# Exploring a minibinder against a Bacilli peroxiredoxin

The target is a peroxiredoxin from Bacilli.

Target sequence: MHARVSWKEKRRFEAVADSNHVVTIDAKRDAGGEDQGPRPMELLLMGLGGCTGIDVTLILERMRIPYQRVDVVIDAQRAEQIPQKFTQITLTYEIDAPGAPLEKVVRAIKLSQEKYCSASHSISAPLRALLVLNGETHSIE

Starting binder: GLSEKQIKEAAFRAVLRYDPEPTSDEIDQVADIAMTALDGWEYVTEEDVENAADDFMYEIMNIN

The two are predicted to dock like this:
Amino acid sequence: MHARVSWKEKRRFEAVADSNHVVTIDAKRDAGGEDQGPRPMELLLMGLGGCTGIDVTLILERMRIPYQRVDVVIDAQRAEQIPQKFTQITLTYEIDAPGAPLEKVVRAIKLSQEKYCSASHSISAPLRALLVLNGETHSIE
Amino acid sequence: GLSEKQIKEAAFRAVLRYDPEPTSDEIDQVADIAMTALDGWEYVTEEDVENAADDFMYEIMNIN
């Protein structure tokens, strides 16, 4: 896997990888940026959500469990001191899948986090998971 | 028909090609996925289960 992240102007960078899709990265205006794209640390969370979200939807499809919505809502805490790493990340899986067996949805999430999600295994921060299935909150245990 | 043990062993052989430290939860889930893919088949062999499990493992490994 290869990526190039190129400075353009001020604090703005353009990034492209093997899939040939361009992402703009920038800083806040009060930090010398122009707010033209996500912050680097936001991209880590977005990559995490995408990685596990893709896993979960693939597993549900292979179990022939139809779903209407899968959102991965991410809340992260950061250290107060440099290098301000993520100290805890909570992923809330919001899934609308009427009639889906709860145990199968829970297993899909657990399996993604424990085995398949390369992003979650590449991040050192402790991860927590919550499921909201059809509007009801459930434990991922 | 295949026993639950035969199904899990076939799934295990596929999982082991991709994950050197499989867990029982992983094997159970992959076995369930494999048997879901084979639902409606008149005759299912251990090789059919292993191939279906391998298809899923290849897919999940390469999707990201």

Every structure and binding outcome here comes from computation, and none has been measured.

## 1. I63V

Q: How would I63V change the interaction with the target?

A: It likely wouldn't change predicted binding. In the binder's third helix, Ile63 rests against the target's Ile54 and Leu58. The shorter valine keeps only Ile54, while binder Met57 picks up target Tyr116. The starting design remains the parent sequence.

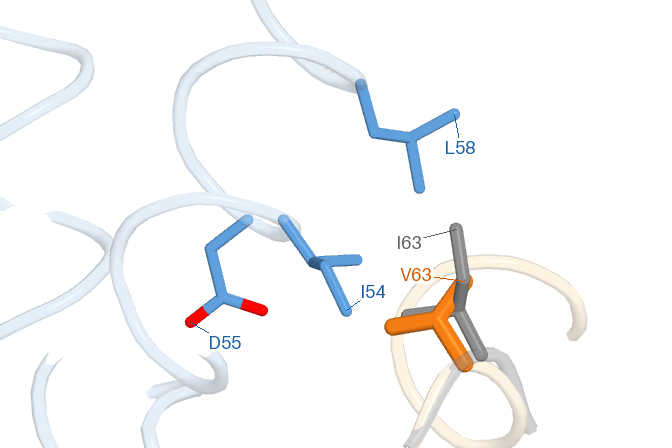
I63V beside target Ile54, Asp55 and Leu58, with the old side chain gray, the new one orange and target residues blue. The close-ups each come from a single predicted structure, whose polar contacts are dashed; the text goes by what most predictions agree on, which may be fewer bonds.

## 2. D19W+Q29D

Q: What would you expect from D19W+Q29D?

A: Expect much weaker binding, with no reliable model of the complex. Binder loop residue Asp19 forms a salt bridge with target Lys115, which tryptophan cannot do. In the second helix, Gln29 lies against target Arg107 and Leu111, where aspartate offers less reach and adds a charge. Either change could be responsible.

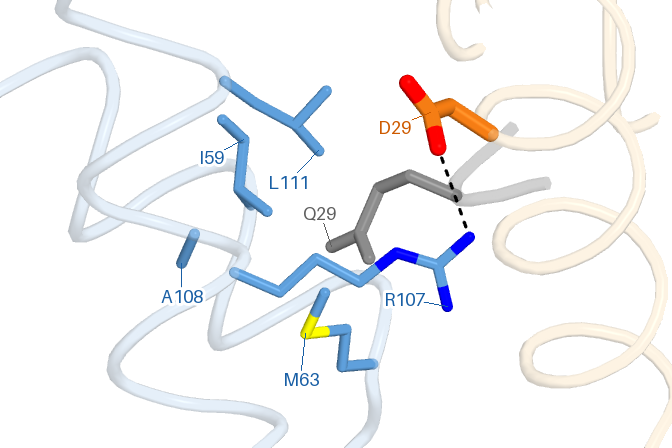
Q29D with target Ile59, Met63, Arg107, Ala108 and Leu111.

## 3. Q29E

Q: Does Q29E tend to improve or spoil binding?

A: It seems to do neither in the prediction. Glutamate matches glutamine's length and still meets target Arg107 and Leu111, though it forms no salt bridge. The binder's Met57 and Ile60 gain contacts, while its Ile33 and Thr36 lose target Met63. The parent sequence stays.

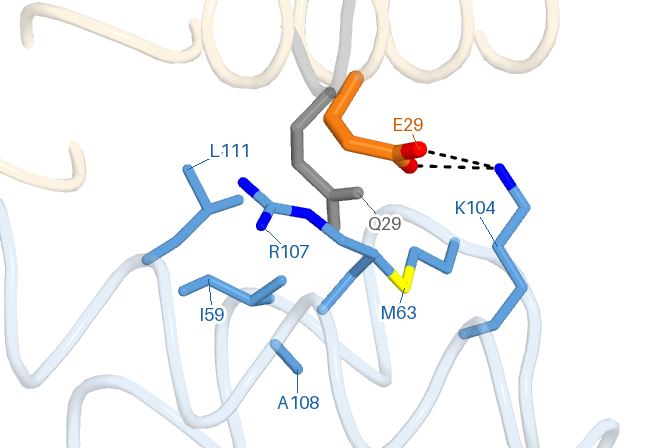
Q29E with target Met63, Lys104, Arg107 and Leu111.

## 4. F56I

Q: Does F56I impair binding to the target?

A: Yes, predicted binding is severely impaired. From the binder's third helix, Phe56 sits against target Ile59, Arg62 and Tyr116. The variant yields no trustworthy placement. Isoleucine is also hydrophobic, so the ring's size and flat shape probably matter.

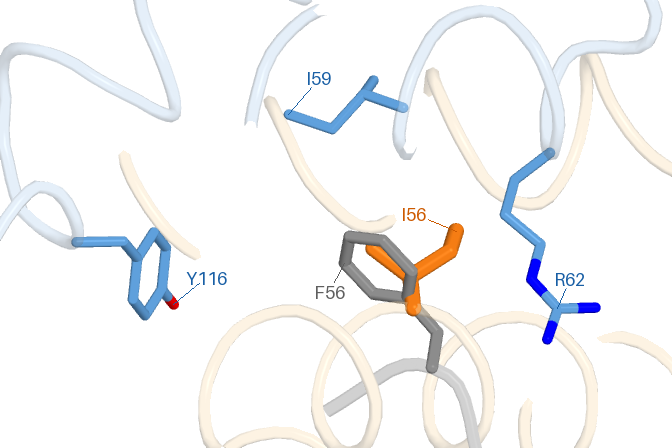
F56I with target Ile59, Arg62 and Tyr116.

## 5. D19E+D39W

Q: True or false: D19E+D39W would outperform the parent sequence.

A: False, it is predicted to fall far behind, with no dependable complex. Glutamate keeps binder Asp19's charge but lengthens the side chain that pairs with target Lys115. Tryptophan adds bulk at binder loop residue Asp39, which only grazes target Arg64. Their effects cannot be separated.

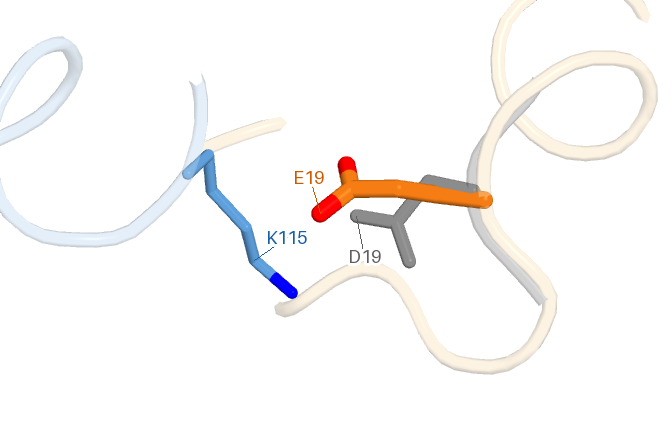
D19E near target Lys115, with the variant laid onto the parent's pose.

## 6. E21D+I60F

Q: How would E21D+I60F change the interaction?

A: It would weaken it, according to the model. Binder loop position 21 keeps its backbone hydrogen bond to target Lys115. In the third helix, Phe60 retains isoleucine's contacts with target Asp55, Leu58 and Tyr116 and adds Ile59. Binder Gln29 and Met57 also gain contacts, but Asn64 loses target Cys51. The ring may nudge the binder's tail aside, although neither substitution is tested alone.

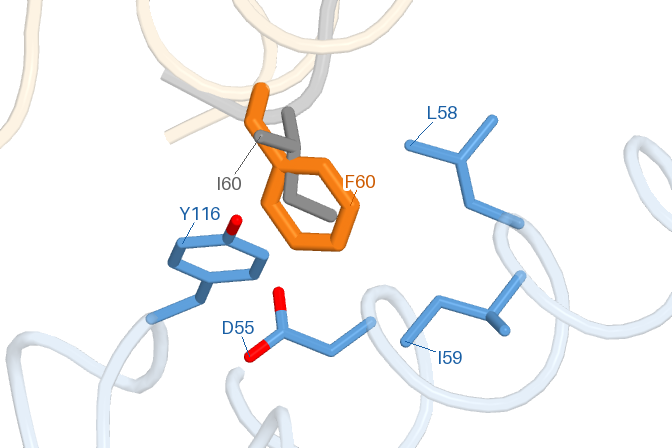
I60F with target Asp55, Leu58, Ile59 and Tyr116.

## 7. E26T+I33F

Q: What should we expect if the binder carries E26T+I33F?

A: Expect far weaker binding, as the prediction finds no convincing arrangement. Both sit in the binder's second helix. Glu26 lies along target Leu111 and Lys115 and hydrogen-bonds to Tyr116, a reach threonine probably lacks. Ile33 touches target Met63, where a ring might be too bulky. Either could explain the drop.

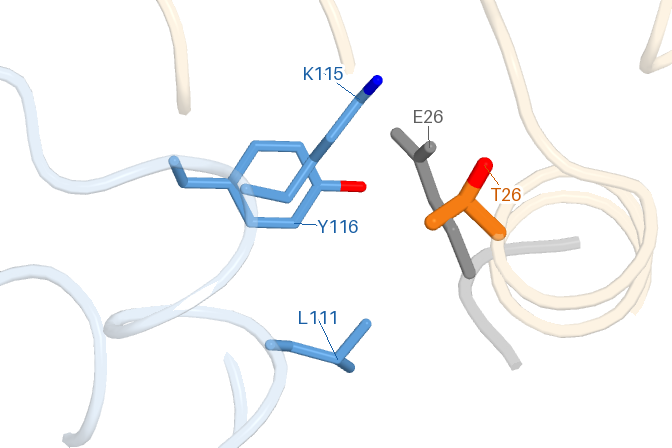
E26T with target Leu111, Lys115 and Tyr116.

## 8. E26L+F56T

Q: Is E26L+F56T likely to help or hurt binding?

A: It is predicted to hurt badly, leaving the binder's placement unresolved. Leucine cannot make binder Glu26's hydrogen bond to target Tyr116, and threonine removes the Phe56 ring that covers target Ile59, Arg62 and Tyr116. Both losses may contribute.

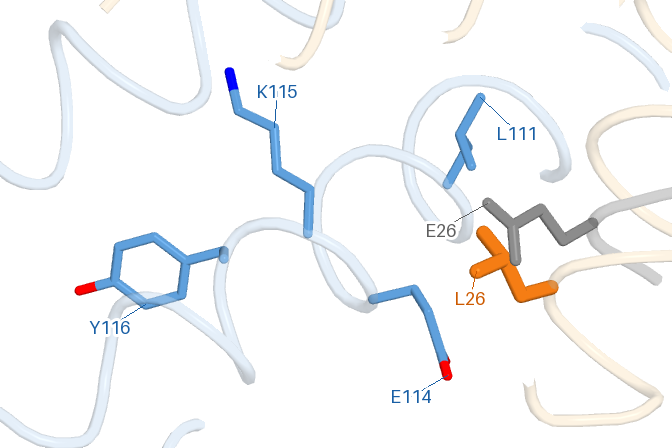
E26L with target Leu111, Glu114, Lys115 and Tyr116.

## 9. D19V

Q: Does D19V impair binding?

A: Yes, modelled binding is weaker. Binder Asp19 rests against target Lys115 and pairs with its positive charge, whereas the neutral valine hardly reaches it. With only one residue changed, this suggests that the salt bridge is useful.

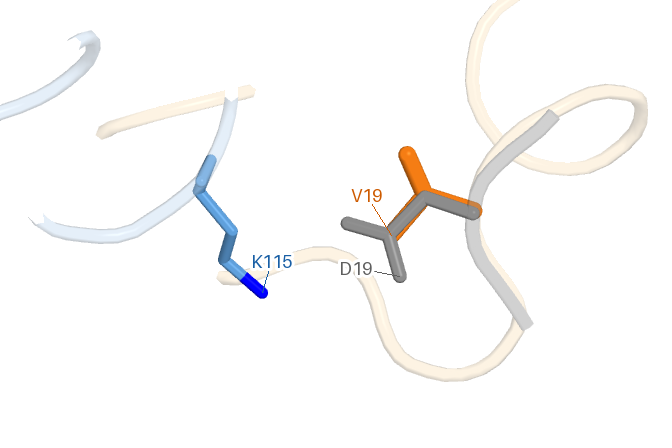
D19V beside target Lys115.

## 10. D25W+I60K

Q: True or false: D25W+I60K would beat the parent sequence.

A: False, it is expected to do much worse, and no credible complex emerges. Asp25, in the binder's second helix, only brushes target Arg107. Binder Ile60 is more involved, meeting target Asp55, Leu58 and Tyr116. Lysine might pair with that aspartate, but placing its charge beside the other two could be costly. The new tryptophan may also play a part.

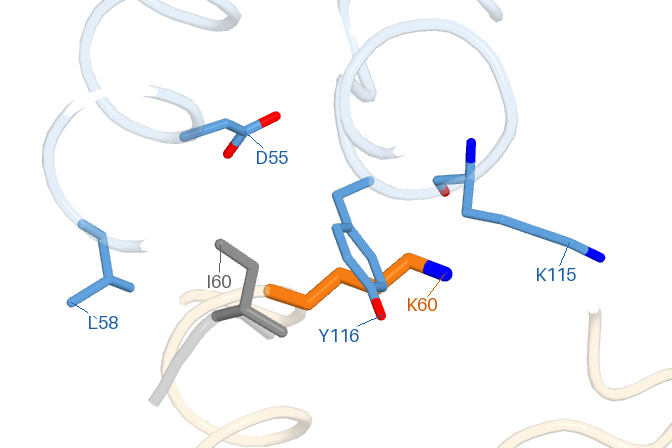
I60K with target Asp55, Leu58, Lys115 and Tyr116, the variant laid onto the parent's pose.

## 11. E26F

Q: How would E26F alter the interaction?

A: It would weaken it sharply in the prediction, which cannot place the binder with confidence. Phenylalanine adds bulk while removing both binder Glu26's hydrogen bond to target Tyr116 and its negative charge near target Lys115. This site appears to need more than hydrophobic surface.

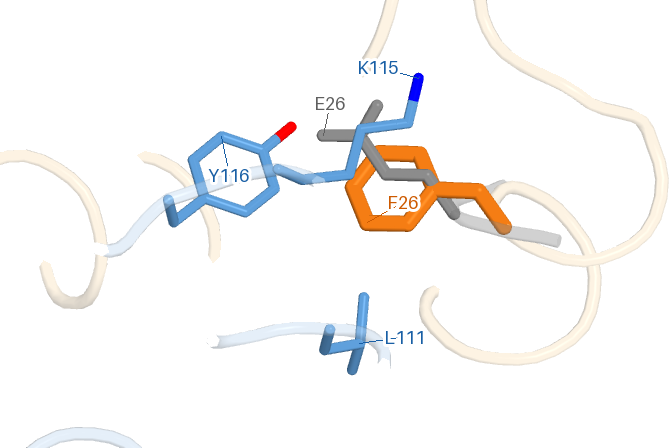
E26F with target Leu111, Lys115 and Tyr116.

## 12. E59F

Q: What would you expect from E59F?

A: Expect weaker binding, probably. Glu59, in the binder's third helix, touches target Leu58 and forms a salt bridge with target Arg62. Phenylalanine merely leans on that arginine. Binder Asp55 takes over the charge pairing and binder Met57 reaches target Tyr116, but these apparently do not compensate.

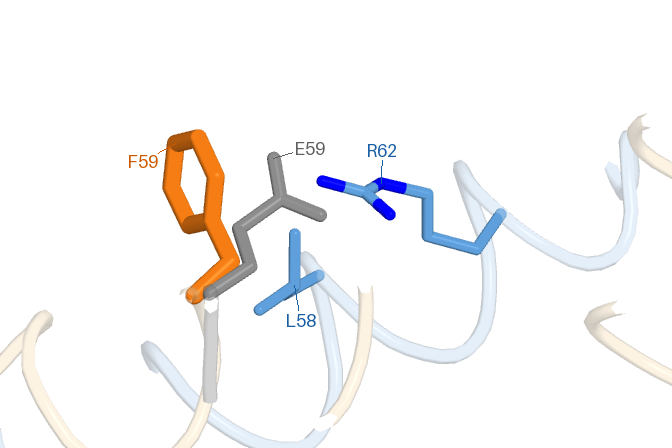
E59F with target Leu58 and Arg62.

## 13. E26Y+Q29D

Q: Does E26Y+Q29D tend to improve or spoil binding?

A: It spoils predicted binding severely, with no reliable pose to inspect. Tyrosine can hydrogen-bond, but its shape and neutrality probably make it a poor stand-in for binder Glu26 at target Tyr116 and Lys115. Binder Asp29 also shortens the reach toward target Arg107 and Leu111, so the cause remains ambiguous.

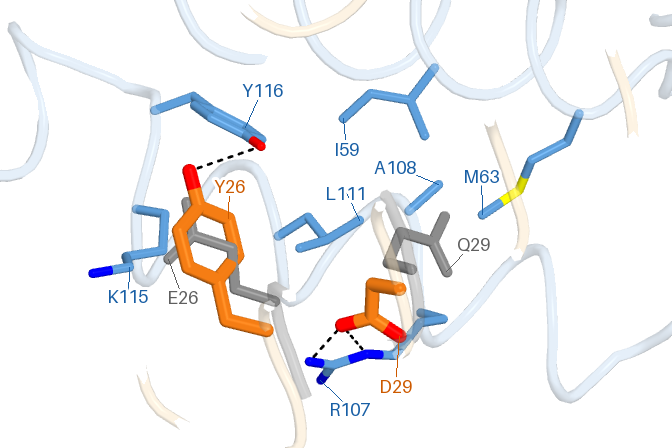
E26Y+Q29D with target Arg107, Leu111, Lys115 and Tyr116.

## 14. F56H

Q: Would F56H impair binding?

A: Yes, it is predicted to. Binder His56 touches and hydrogen-bonds to target Tyr116 but gives up phenylalanine's contacts with Ile59 and Arg62. Binder Ile60 also loses target Asp55, and binder Asn64 loses target Cys51. A small polar ring seems to preserve only part of the fit, although it costs less than isoleucine.

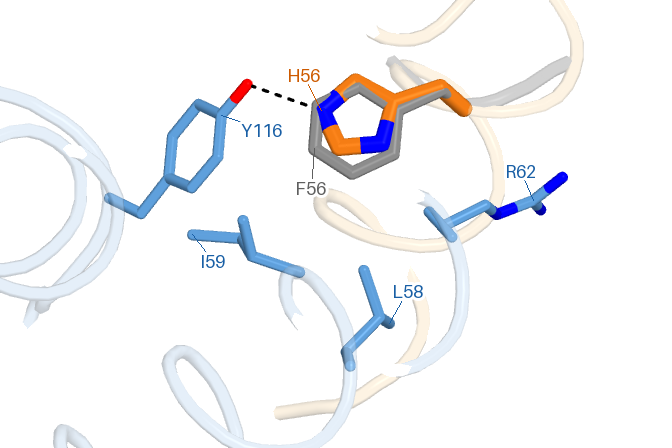
F56H with target Leu58, Ile59, Arg62 and Tyr116.

## 15. N64Q

Q: True or false: N64Q would outperform the parent sequence.

A: True, it is predicted to bind better. The binder's C-terminal Asn64 touches target Cys51 and hydrogen-bonds to target Asp55. Glutamine keeps both and adds hydrogen bonds to the target's Ser118 side chain and the backbone of Tyr116 and Ser118. One extra methylene probably brings these partners within reach. Binder Phe56 loses target Tyr116, evidently an affordable trade. This candidate becomes the parent sequence.

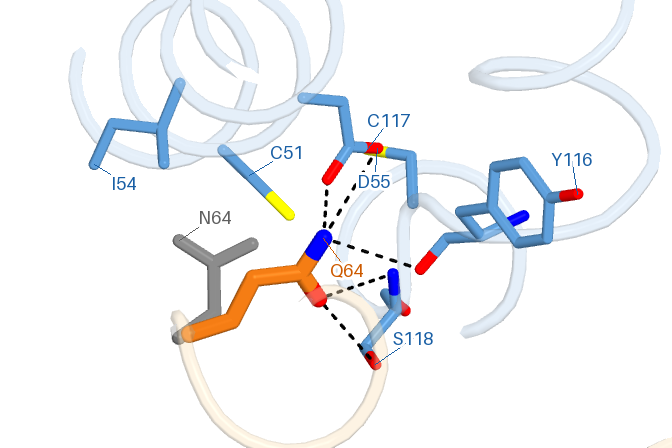
N64Q with target Cys51, Asp55, Tyr116 and Ser118.

## 16. D19N+F56Y

Q: How would D19N+F56Y change the interaction?

A: It would greatly weaken predicted binding, leaving no well-defined complex. Asparagine removes the charge that binder Asp19 offers target Lys115. Tyrosine adds a hydroxyl to binder Phe56, which now sits against target Leu58, Ile59 and Arg62. A lost salt bridge, an awkward polar group or both could be responsible.

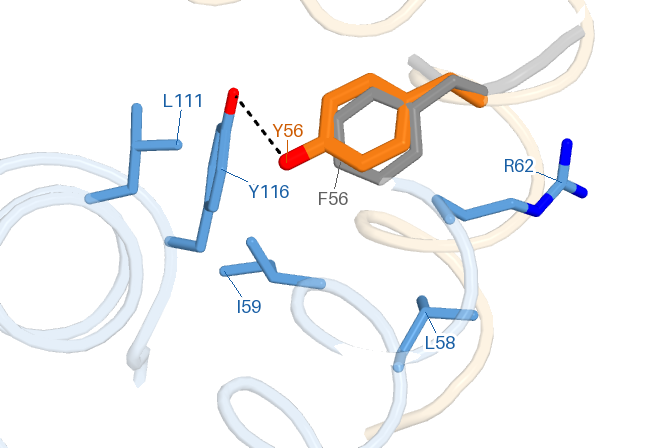
F56Y with target Leu58, Ile59, Arg62 and Tyr116.

## 17. Q29L+T36I

Q: What would you expect from Q29L+T36I?

A: Expect stronger binding, probably. In the current parent, binder Gln29 meets target Ile59, Arg107 and Leu111 and hydrogen-bonds to the Ala108 backbone. Leucine gives up that bond, keeps the other contacts and adds target Met63. Further along the second helix, Ile36 preserves threonine's contacts with target Met63 and Arg64, including the backbone hydrogen bond to Arg64. Nonpolar side chains plausibly suit this largely greasy patch, though neither earns the credit alone. Both carry forward.

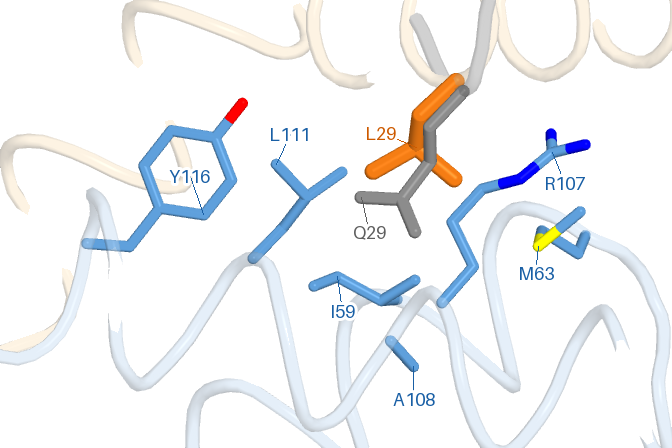
Q29L with target Ile59, Met63, Arg107, Ala108 and Leu111.

## 18. A37E

Q: Is A37E likely to improve or spoil binding?

A: Neither, going by the prediction. Ala37, in the binder's second helix, is at the fringe of the interface near target Arg64. Glutamate only skims target Arg62 and Arg64 without forming a salt bridge, and binder Ile36 loses its backbone hydrogen bond. The parent sequence keeps alanine.

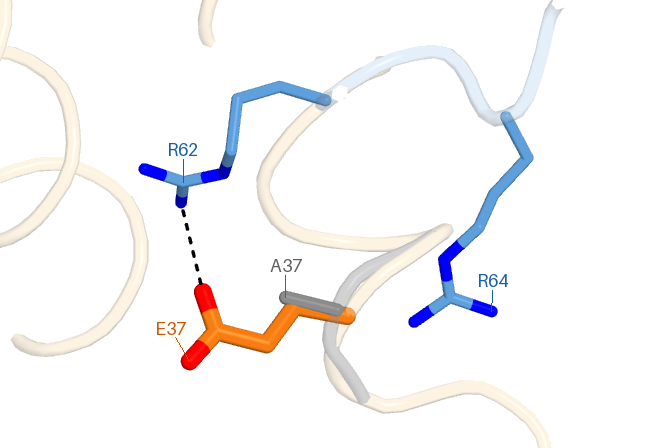
A37E with target Arg62 and Arg64.

## 19. T23S+I63V

Q: Does T23S+I63V impair binding?

A: No, it improves predicted binding. Binder loop residue Thr23 grazes target Lys115, and serine grazes both Lys115 and Leu111. Binder Val63 this time keeps both target Ile54 and Leu58. These small differences do not explain the gain. I63V alone was neutral, but in a different parent, so serine cannot simply be credited. Both substitutions are kept.

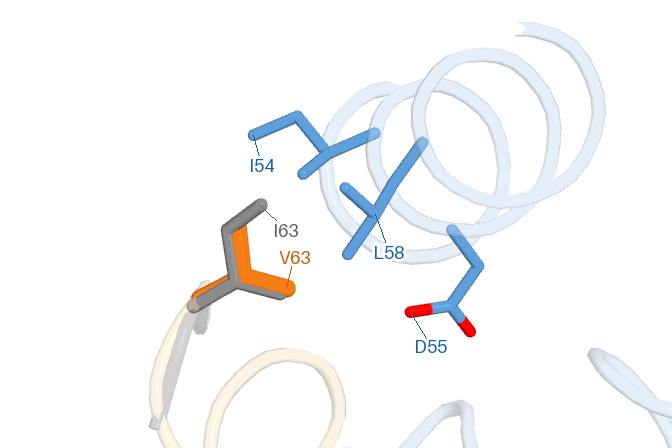
I63V with target Ile54, Asp55 and Leu58.

## What this target wants from a binder

The best design carries T23S+Q29L+T36I+I63V+N64Q. It is predicted to bind far better than the starting binder, with a confidently modelled interface.

Final sequence: GLSEKQIKEAAFRAVLRYDPEPSSDEIDLVADIAMIALDGWEYVTEEDVENAADDFMYEIMNVQ

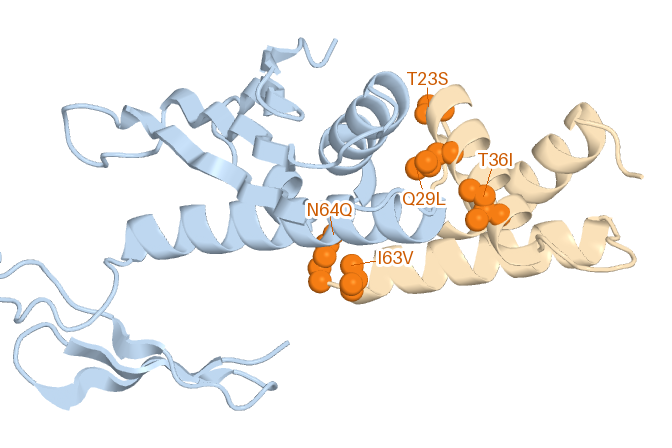
The whole final complex, with the target pale blue, the binder pale orange and side chains that differ from the start as orange spheres.

The predictions favor a hydrophobic center. The binder's Leu29, Ile33 and Ile36 gather around target Met63, while its Phe56, Ile60 and Val63 cover the stretch including target Ile54, Leu58 and Ile59. Position 56 does best with phenylalanine, and position 63 accepts isoleucine or valine.

Around that center, they favor well-placed acids: binder Asp19 for target Lys115, Glu26 for target Tyr116 and Glu59 for target Arg62. Binder Glu21 adds a backbone hydrogen bond to target Lys115, and binder Asp39 pairs with target Arg64 in the final model. At binder position 64, glutamine is preferred over asparagine, linking target Asp55, Ser118 and the Tyr116 backbone.

The models argue against hydrophobic replacements for the acids at binder positions 19, 26 and 59, and against smaller side chains at 56. Aspartate at 29 and phenylalanine or lysine at 60 also look risky, though they appear only in paired substitutions. Finally, adding an acid near a target arginine, as at binder position 29 or 37, brings no predicted gain in these candidates, where no salt bridge forms.